The target is TesA, an esterase from Pseudomonadota. Its site in this run is a surface where an exposed β-strand lies between helices and loops.

Target sequence: MILVLGDSLSAEYGLKRGEGWVPLLEKRLAQQKIPATVVNASISGDTSSGGRARFASLLAQHKPSHVVVELGANDALRGLPLQNTEDNLLQITKAAQAAGAKVLIVGIQVPPNYGGDYTRRFEAVFGKVASTTKAALVPFLLKGVADAPDALALFQADRIHPTAAAQPQLLDNVWPELRKLLAAK

Starting minibinder, 66 residues: MEFRVKDAKEALKLAEKLKRLNKDYYVDIQLEQEEDENGRIVEVYVLTLMDFEGNIAKEDEIEYKQ

Predicted starting complex, target first:
């Protein structure tokens, strides 16, 4: 059982049911005959603190074999201290691993207008958490979308949330690392 | 068709049953938060059976009463 703990990037904000990358993951698992159940516990607007607060209950209820953590963008939007984001992601990851789950950390980049120092440090949080805990890492969820030549066409009117057309690319960014974790003992 | 289940174990059992009985479909499971009559936040598992063209399955197209 795969538990997805994410925010609006994983919760289908502004999309029709089934268009998001998490339903597309379930479709791909079924097509490839991989026997895995996915529970999408993502909440639009959630911070790393919000995810951490919910995680102990989710972990106990589902006893997942794999946890995908996609949080932090709302921390950045709210200007929350990076140390808090790092600590929350560390605690989520360590709790999952202590319960026997494999963890995939999904990294997010923020636009450069947040300031170059903040942007670099924010991006580094995900790698640091993954390195410290030996969890798997997707460095950049929006690769091929946010950095695409036609990036504006791949975002909704808010310029924050990817369109339905971008969702297969999000899955393609996650899939190689998640597939490795599903194959591991 | 959409199934709404409050209990986590029952939601997972239903998902596995739906997959077993409906091989040409896949199941999307989304945890949603709702407000009950007393203003309390409760969690509900929303299971949606999808065909591989992206359409939500209709009740008469699926098997679930086994």
């Amino acid at each position: 059982m795969i538990l997805v703990l994410g925010d609006s990037l994983s919760a289908e904000y502004g999309l029709k049911r089934g268009e998001g990358w998490v339903p597309l993951l379930e479709k791909r698992l079924a097509q490839q005959k991989i026997p895995a159940t996915v529970v999408n516990a993502s909440i639009s607007g959630d911070t790393s603190s919000g995810g951490r607060a919910r995680f102990a209950s989710l972990l106990a209820q589902h006893k997942p074999s794999h946890v995908v953590v996609e949080l932090g963008a709302n921390d950045a939007l709210r200007g929350l201290p990076l140390q808090n984001t790092e600590d929350n992601l560390l605690q989520i990851t360590k709790a999952a691993q202590a319960a026997g789950a494999k963890v995939l950390i999904v990294g997010i980049q923020v636009p450069p207008n947040y300031g170059g120092d903040y942007t670099r440090r924010f991006e580094a949080v995900f790698g640091k958490v993954a390195s410290t805990t030996k969890a798997a890492l997707v460095p950049f969820l929006l690769k091929g979308v946010a950095d695409a030549p036609d990036a504006l066409a791949l975002f909704q009117a808010d310029r924050i949330h990817p369109t339905a057309a971008a969702q297969p690319q999000l899955l393609d960014n996650v899939w190689p690392e998640l597939r490795k974790l599903l194959a591991a003992k | 068709m959409e199934f709404r289940v409050k209990d986590a174990k029952e939601a997972l059992k239903l998902a596995e049953k739906l997959k077993r009985l409906n091989k040409d479909y896949y199941v999307d499971i989304q945890l949603e938060q709702e407000e009950d009559e007393n203003g309390r936040i409760v969690e509900v598992y929303v299971l949606t059976l999808m065909d591989f063209e992206g359409n939500i399955a209709k009740e008469d197209e699926i098997e679930y009463k086994q």

Every structure here is a computed model, and every outcome is a prediction drawn from such models, not a measurement.

The binder's second strand pairs with the target's backbone at Asn40. Around that pairing, the target presents Arg17 in a loop, Glu26 and Lys27 on a helix, Thr37 and Val39 along the strand, and Gln61 and His62 on another helix. Each design mutates the best so far, called the incumbent.

## Design 1: Y26H, F52Q

Predicted affinity falls sharply with Y26H and F52Q. The binder's Tyr26, in strand 2, lies against target Glu26 and Lys27, while its loop residue Phe52 covers target Lys27, Ala30 and Gln31. Smaller, more polar replacements may shield this helix less well, but the variant has no reliable placement to inspect.

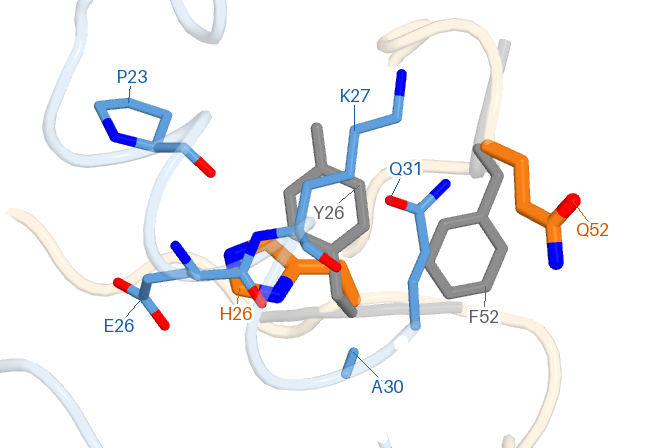
Y26H and F52Q overlaid on the earlier pose near target Glu26, Lys27 and Gln31, with old side chains gray, new ones orange and target residues blue. Only one of the repeated predictions is pictured each time, with dashes for its possible hydrogen bonds; the text counts only contacts that most of the models share.

## Design 2: L12K, K19R, E32P, F52L

Combining L12K, K19R, E32P and F52L ranks far lower, and the binding mode becomes uncertain. Proline removes the salt bridge from binder Glu32 to target Arg17 and suits strands poorly. In helix 1, Lys12 brings charge near target Val39, and Arg19 alters the group that hydrogen-bonds to target Ala36 and Thr37. The effect of shrinking binder Phe52 cannot be separated from these.

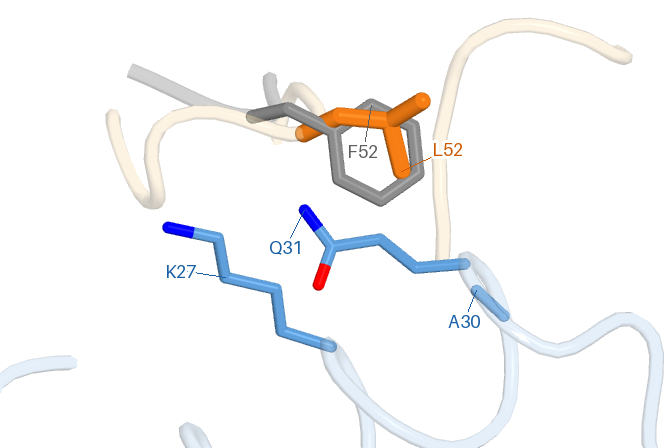
F52L beside target Lys27, Ala30 and Gln31.

## Design 3: E16K, L31K

The modelled interaction gets much weaker with E16K and L31K, and no dependable pose emerges. The binder's helical Glu16 hydrogen-bonds to target Thr37, and its Leu31 pairs with target Asn40 while resting on Ala41. Lysine could keep the backbone pairing, so the lost acceptor or lost hydrophobic cover seems a likelier cause.

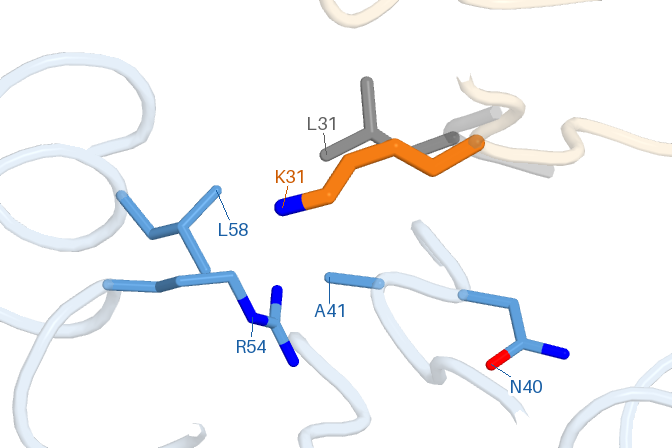
L31K overlaid on the earlier pose near target Asn40, Ala41, Arg54 and Leu58.

## Design 4: E32D, F52W

E32D with F52W brings a large predicted loss. Aspartate keeps the charge of binder Glu32 but may not reach target Arg17, and tryptophan may crowd target Lys27, Ala30 and Gln31. The complex is too uncertain to test either idea.

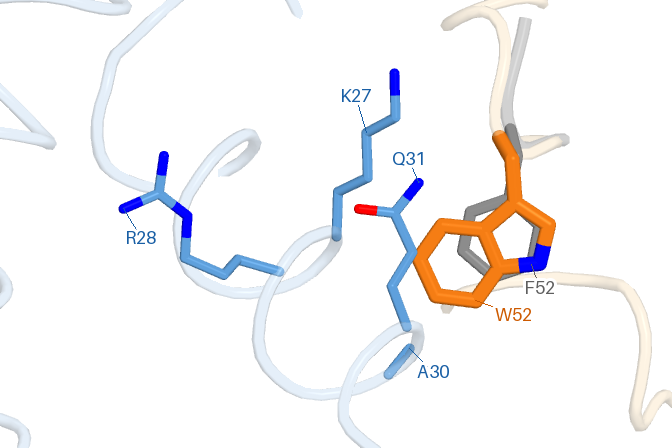
F52W overlaid on the earlier pose near target Lys27, Ala30 and Gln31.

## Design 5: Y26L, I29M

With Y26L and I29M, predicted binding is greatly reduced and the pose is unresolved. The binder gives up its ring against target Glu26 and Lys27. It also trades Ile29, which touches target Val39 and pairs with Asn40, for a flexible residue that may brace the strand less well.

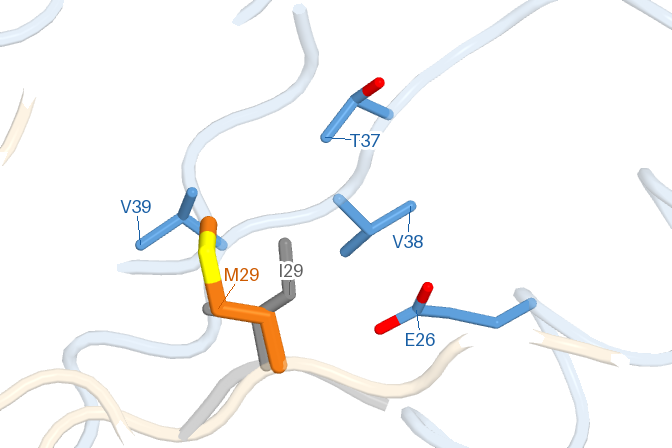
I29M overlaid on the earlier pose near target Thr37, Val38 and Val39.

## Design 6: D28E, Q33M

D28E and Q33M rank far lower, without a trustworthy pose. Binder Asp28 forms a salt bridge with target Arg17 but also sits near target Glu12, so a longer acid could worsen that repulsion. Methionine meanwhile replaces the binder glutamine lying against target Ile43, with unknown effect.

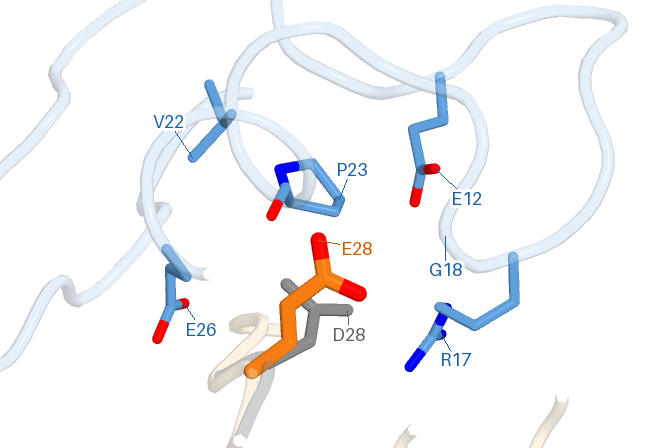
D28E overlaid on the earlier pose near target Glu12, Arg17 and Pro23.

## Design 7: I29Q, Y45S

Predicted affinity drops steeply for I29Q with Y45S. Both original binder residues contact target Val39, and Tyr45, in strand 3, also hydrogen-bonds to target Gln61 and His62. The polar replacements plausibly strip hydrophobic cover from this patch, though no clear pose confirms it.

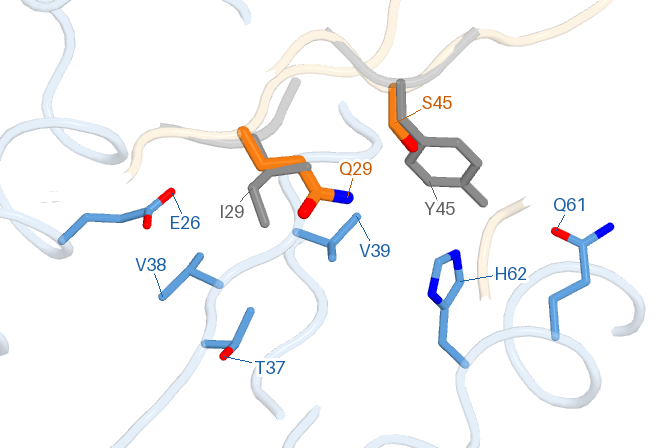
I29Q and Y45S overlaid on the earlier pose near target Val39, Gln61 and His62.

## Design 8: A15V, M50F

A15V and M50F give a large predicted gain and become the incumbent. In strand 3, binder Met50 only grazes target Arg17 and Gly18, whereas Phe50 settles against both. A flat ring suits an arginine side chain and the backbone that glycine leaves exposed. In helix 1, Val15 adds a faint contact with target Thr37, while binder Tyr45 loses its packing against Val39. The ring looks the likelier contributor, but neither mutation is tested alone.

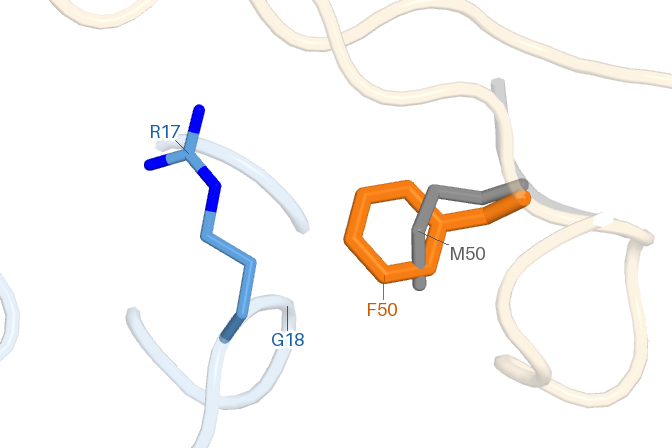
M50F beside target Arg17 and Gly18.

## Design 9: L12M, I29V, R40E, F52L

Predicted binding is improved by L12M, I29V, R40E and F52L, and all four carry forward. Binder Met12 fits against target Val39 and His62, which leucine only brushed, and Val29 preserves the Val39 contact and Asn40 pairing. The binder's Glu40 has no steady partner. Leu52 loosens the hold on the target's Lys27 helix, and binder Val46 and Thr48 lose hydrogen bonds to Arg17. Better filling by methionine may outweigh those losses. Evidently F52L, also present in design 2, is tolerable in this setting.

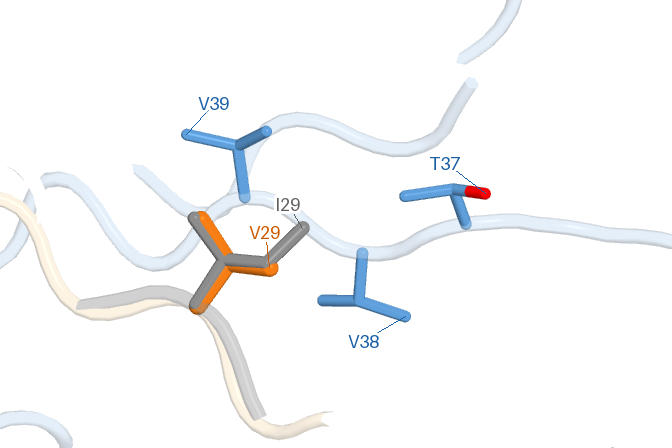
I29V beside target Thr37, Val38 and Val39.

## Design 10: V5I, L49V

V5I and L49V leave predicted binding essentially unchanged, so the incumbent stays. These conservative swaps, in binder strands 1 and 3, make no steady target contact before or after.

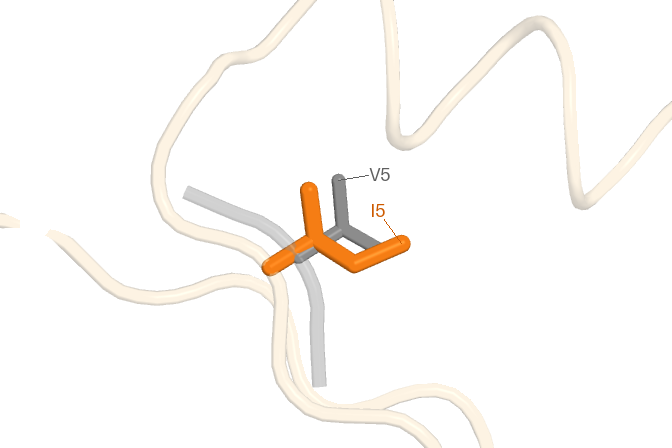
V5I, with no target residue close enough to draw.

## Design 11: A8Q, E43V, F50L, E53T

The set A8Q, E43V, F50L and E53T ranks much lower. Binder Leu50 still meets target Gly18 but lets go of Arg17, which binder Gln30 now touches. Gln8 reaches target His62 as Met12 loses it, suggesting competition within the binder's helix. Val43 drops a faint contact with target Gln61, and Thr53 remains marginal at Lys27. The lost ring and lost methionine contact are both plausible causes.

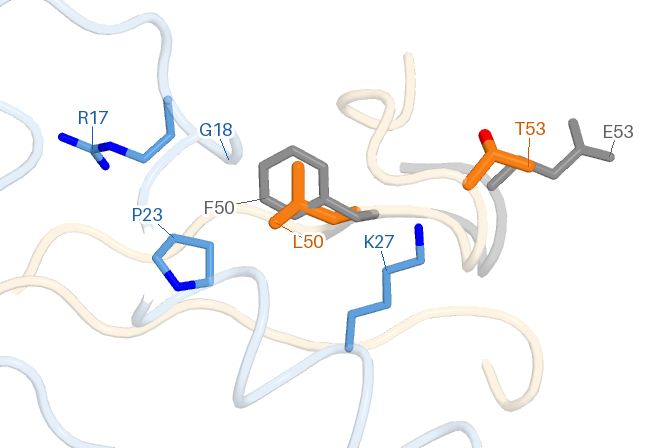
F50L and E53T near target Arg17, Gly18 and Lys27.

## Design 12: A8E, M12L, Y26P, Q30F

A8E, M12L, Y26P and Q30F make the modelled interaction far weaker and its geometry uncertain. Phenylalanine cannot reproduce the hydrogen bonds from binder Gln30 to target Asn40 and Ser42, and proline removes a ring contact while probably distorting strand 2. The binder's helix also gives up Met12 and gains an acid near target Gln61 and His62.

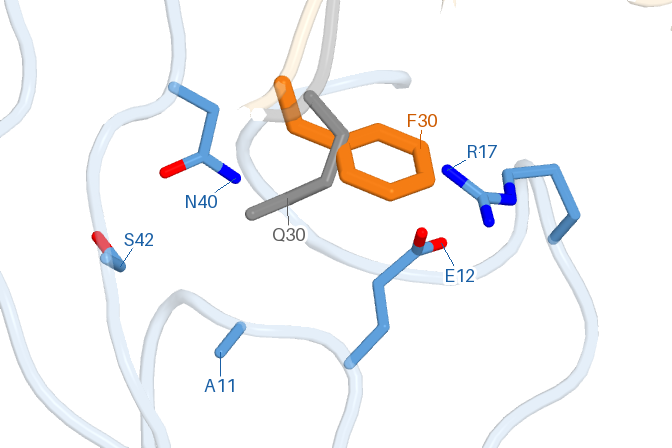
Q30F overlaid on the earlier pose near target Arg17, Asn40 and Ser42.

## Design 13: K19Q, T48W

A large predicted loss follows K19Q and T48W, with no settled pose. Glutamine may be too short to replace binder Lys19 in bonding to target Thr37 and the Ala36 backbone. Tryptophan may overfill the space where binder Thr48 meets target Arg17.

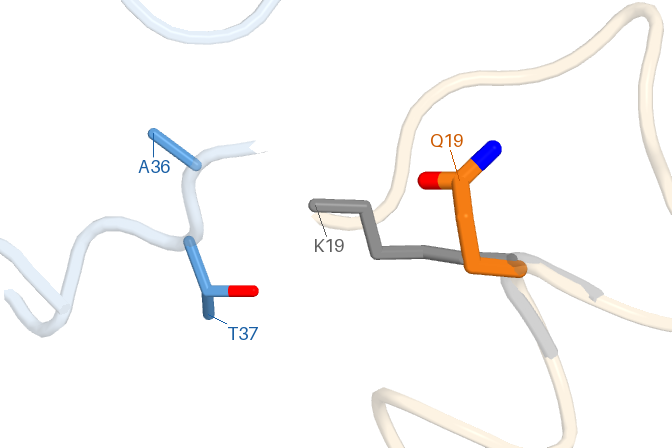
K19Q overlaid on the earlier pose near target Ala36 and Thr37.

## Design 14: V46A, F50W

Predicted affinity falls a long way with V46A and F50W. Binder Trp50 keeps the contacts with target Arg17 and Gly18, and Arg17 even gains a backbone hydrogen bond from binder Ala46 and a salt bridge from binder Glu2. However, binder Thr48 loses Arg17, and Gln30 abandons the target backbone at Asn40 and Ser42, bonding to target Glu12. The new contacts apparently do not repay this rearrangement.

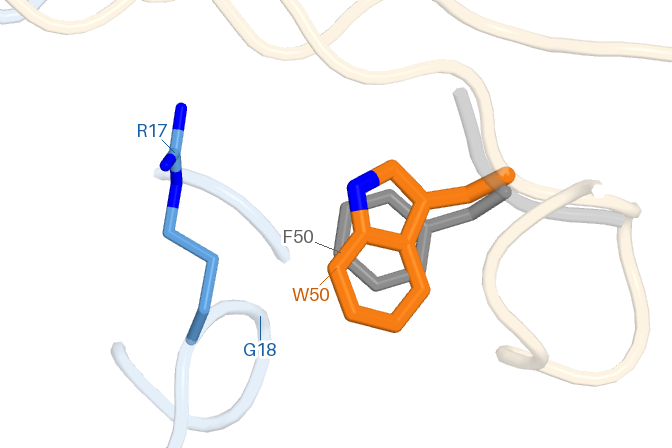
F50W beside target Arg17 and Gly18.

## Design 15: A8E, F50Y

A8E paired with F50Y ranks far below the incumbent and cannot be placed reliably. Tyrosine adds a hydroxyl to the ring facing target Arg17 and Gly18, and glutamate adds bulk and charge near target Gln61 and His62. The earlier contacts do not explain so large a drop.

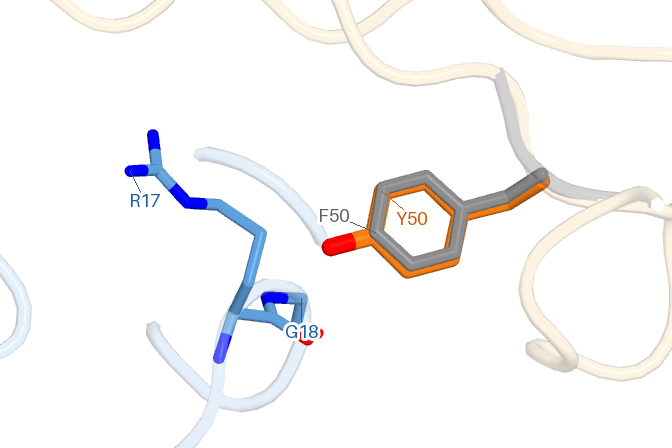
F50Y overlaid on the earlier pose near target Arg17 and Gly18.

## Design 16: Y26W, Y45F, T48F, F50Y

Predicted binding is sharply reduced by Y26W, Y45F, T48F and F50Y, and the pose is doubtful. Binder Phe45 lacks the hydroxyl available for bonding to target His62. The other mutations add bulk around target Lys27 and Arg17, so crowding is a reasonable guess.

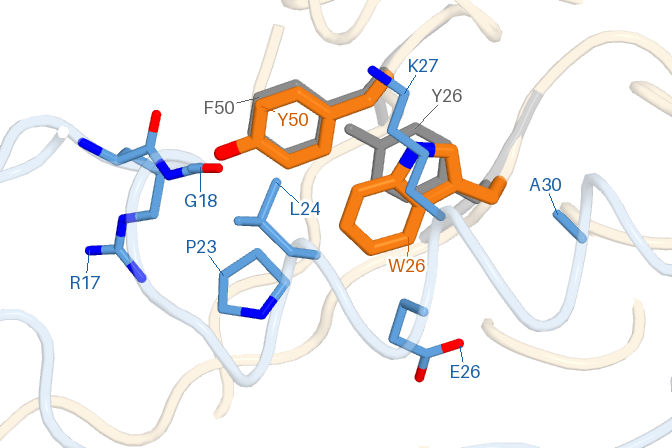
Y26W and F50Y overlaid on the earlier pose near target Arg17, Gly18, Glu26 and Lys27.

## Design 17: V15L, D28G, Q30N, E32Q

The modelled interaction weakens greatly with V15L, D28G, Q30N and E32Q. Both original salt bridges to target Arg17 disappear, although binder Gln32 keeps a hydrogen bond and binder Glu2 supplies a new bridge. The shorter Asn30 still bonds to target Asn40 but misses the backbone there and at Ser42. Leu15 sits more firmly on target Thr37, yet binder Lys19 loses Ala36. The thinner polar network probably outweighs the added packing.

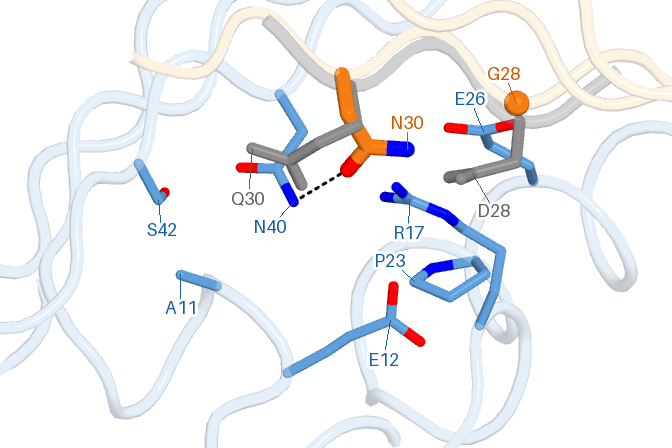
Q30N and D28G near target Arg17, Glu26, Asn40 and Ser42.

## Design 18: V29R, Q30K, E43R, T48L

V29R, Q30K, E43R and T48L produce a heavy predicted loss and no credible pose. Arginine puts charge against target Val39, and lysine replaces the binder's hydrogen-bonding Gln30 near the positive target Arg17. Both look unfavorable, but the charge reversal near target Gln61 and the larger Leu48 beside Arg17 may contribute.

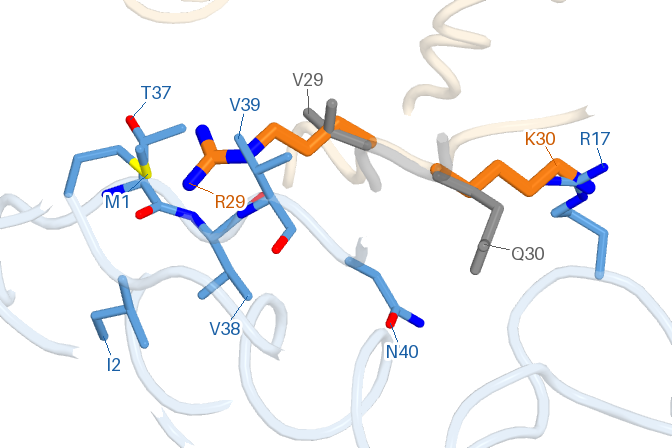
Q30K and V29R overlaid on the earlier pose near target Arg17, Val39 and Asn40.

## The resulting binder

Design 9 is the overall best, carrying L12M, A15V, I29V, R40E, M50F and F52L. It ranks far above the start, and its interface is predicted with confidence.

Final sequence: MEFRVKDAKEAMKLVEKLKRLNKDYYVDVQLEQEEDENGEIVEVYVLTLFDLEGNIAKEDEIEYKQ

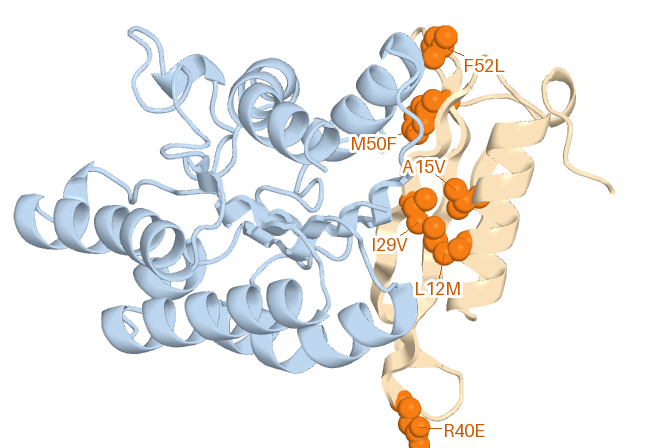
The final complex, with the target pale blue, the binder pale orange and side chains that differ from the start as orange spheres.

## What the target wants

Because mutations always come in groups, individual preferences remain inferences. The predictions favor a binder strand that pairs with target Asn40 through positions 29 and 31, with valine or isoleucine at 29, leucine at 31, and Gln30 bonding to target Asn40 and Ser42.

Around target Arg17, they favor the binder's acidic Asp28 and Glu32, compact Thr48, and Phe50, which also covers target Gly18. Elsewhere they favor binder Met12 against target Val39 and His62, Tyr45 at His62, Lys19 at Ala36 and Thr37, and Tyr26 against Glu26 and Lys27. Binder position 52 can accept leucine.

The predictions argue against proline in the pairing strand, polar or charged residues facing target Val39, shortened or neutralized acids at Arg17, and extra bulk at binder position 48. Even close substitutes deserve caution, since every design replacing binder Gln30 or Phe50 ranks far lower.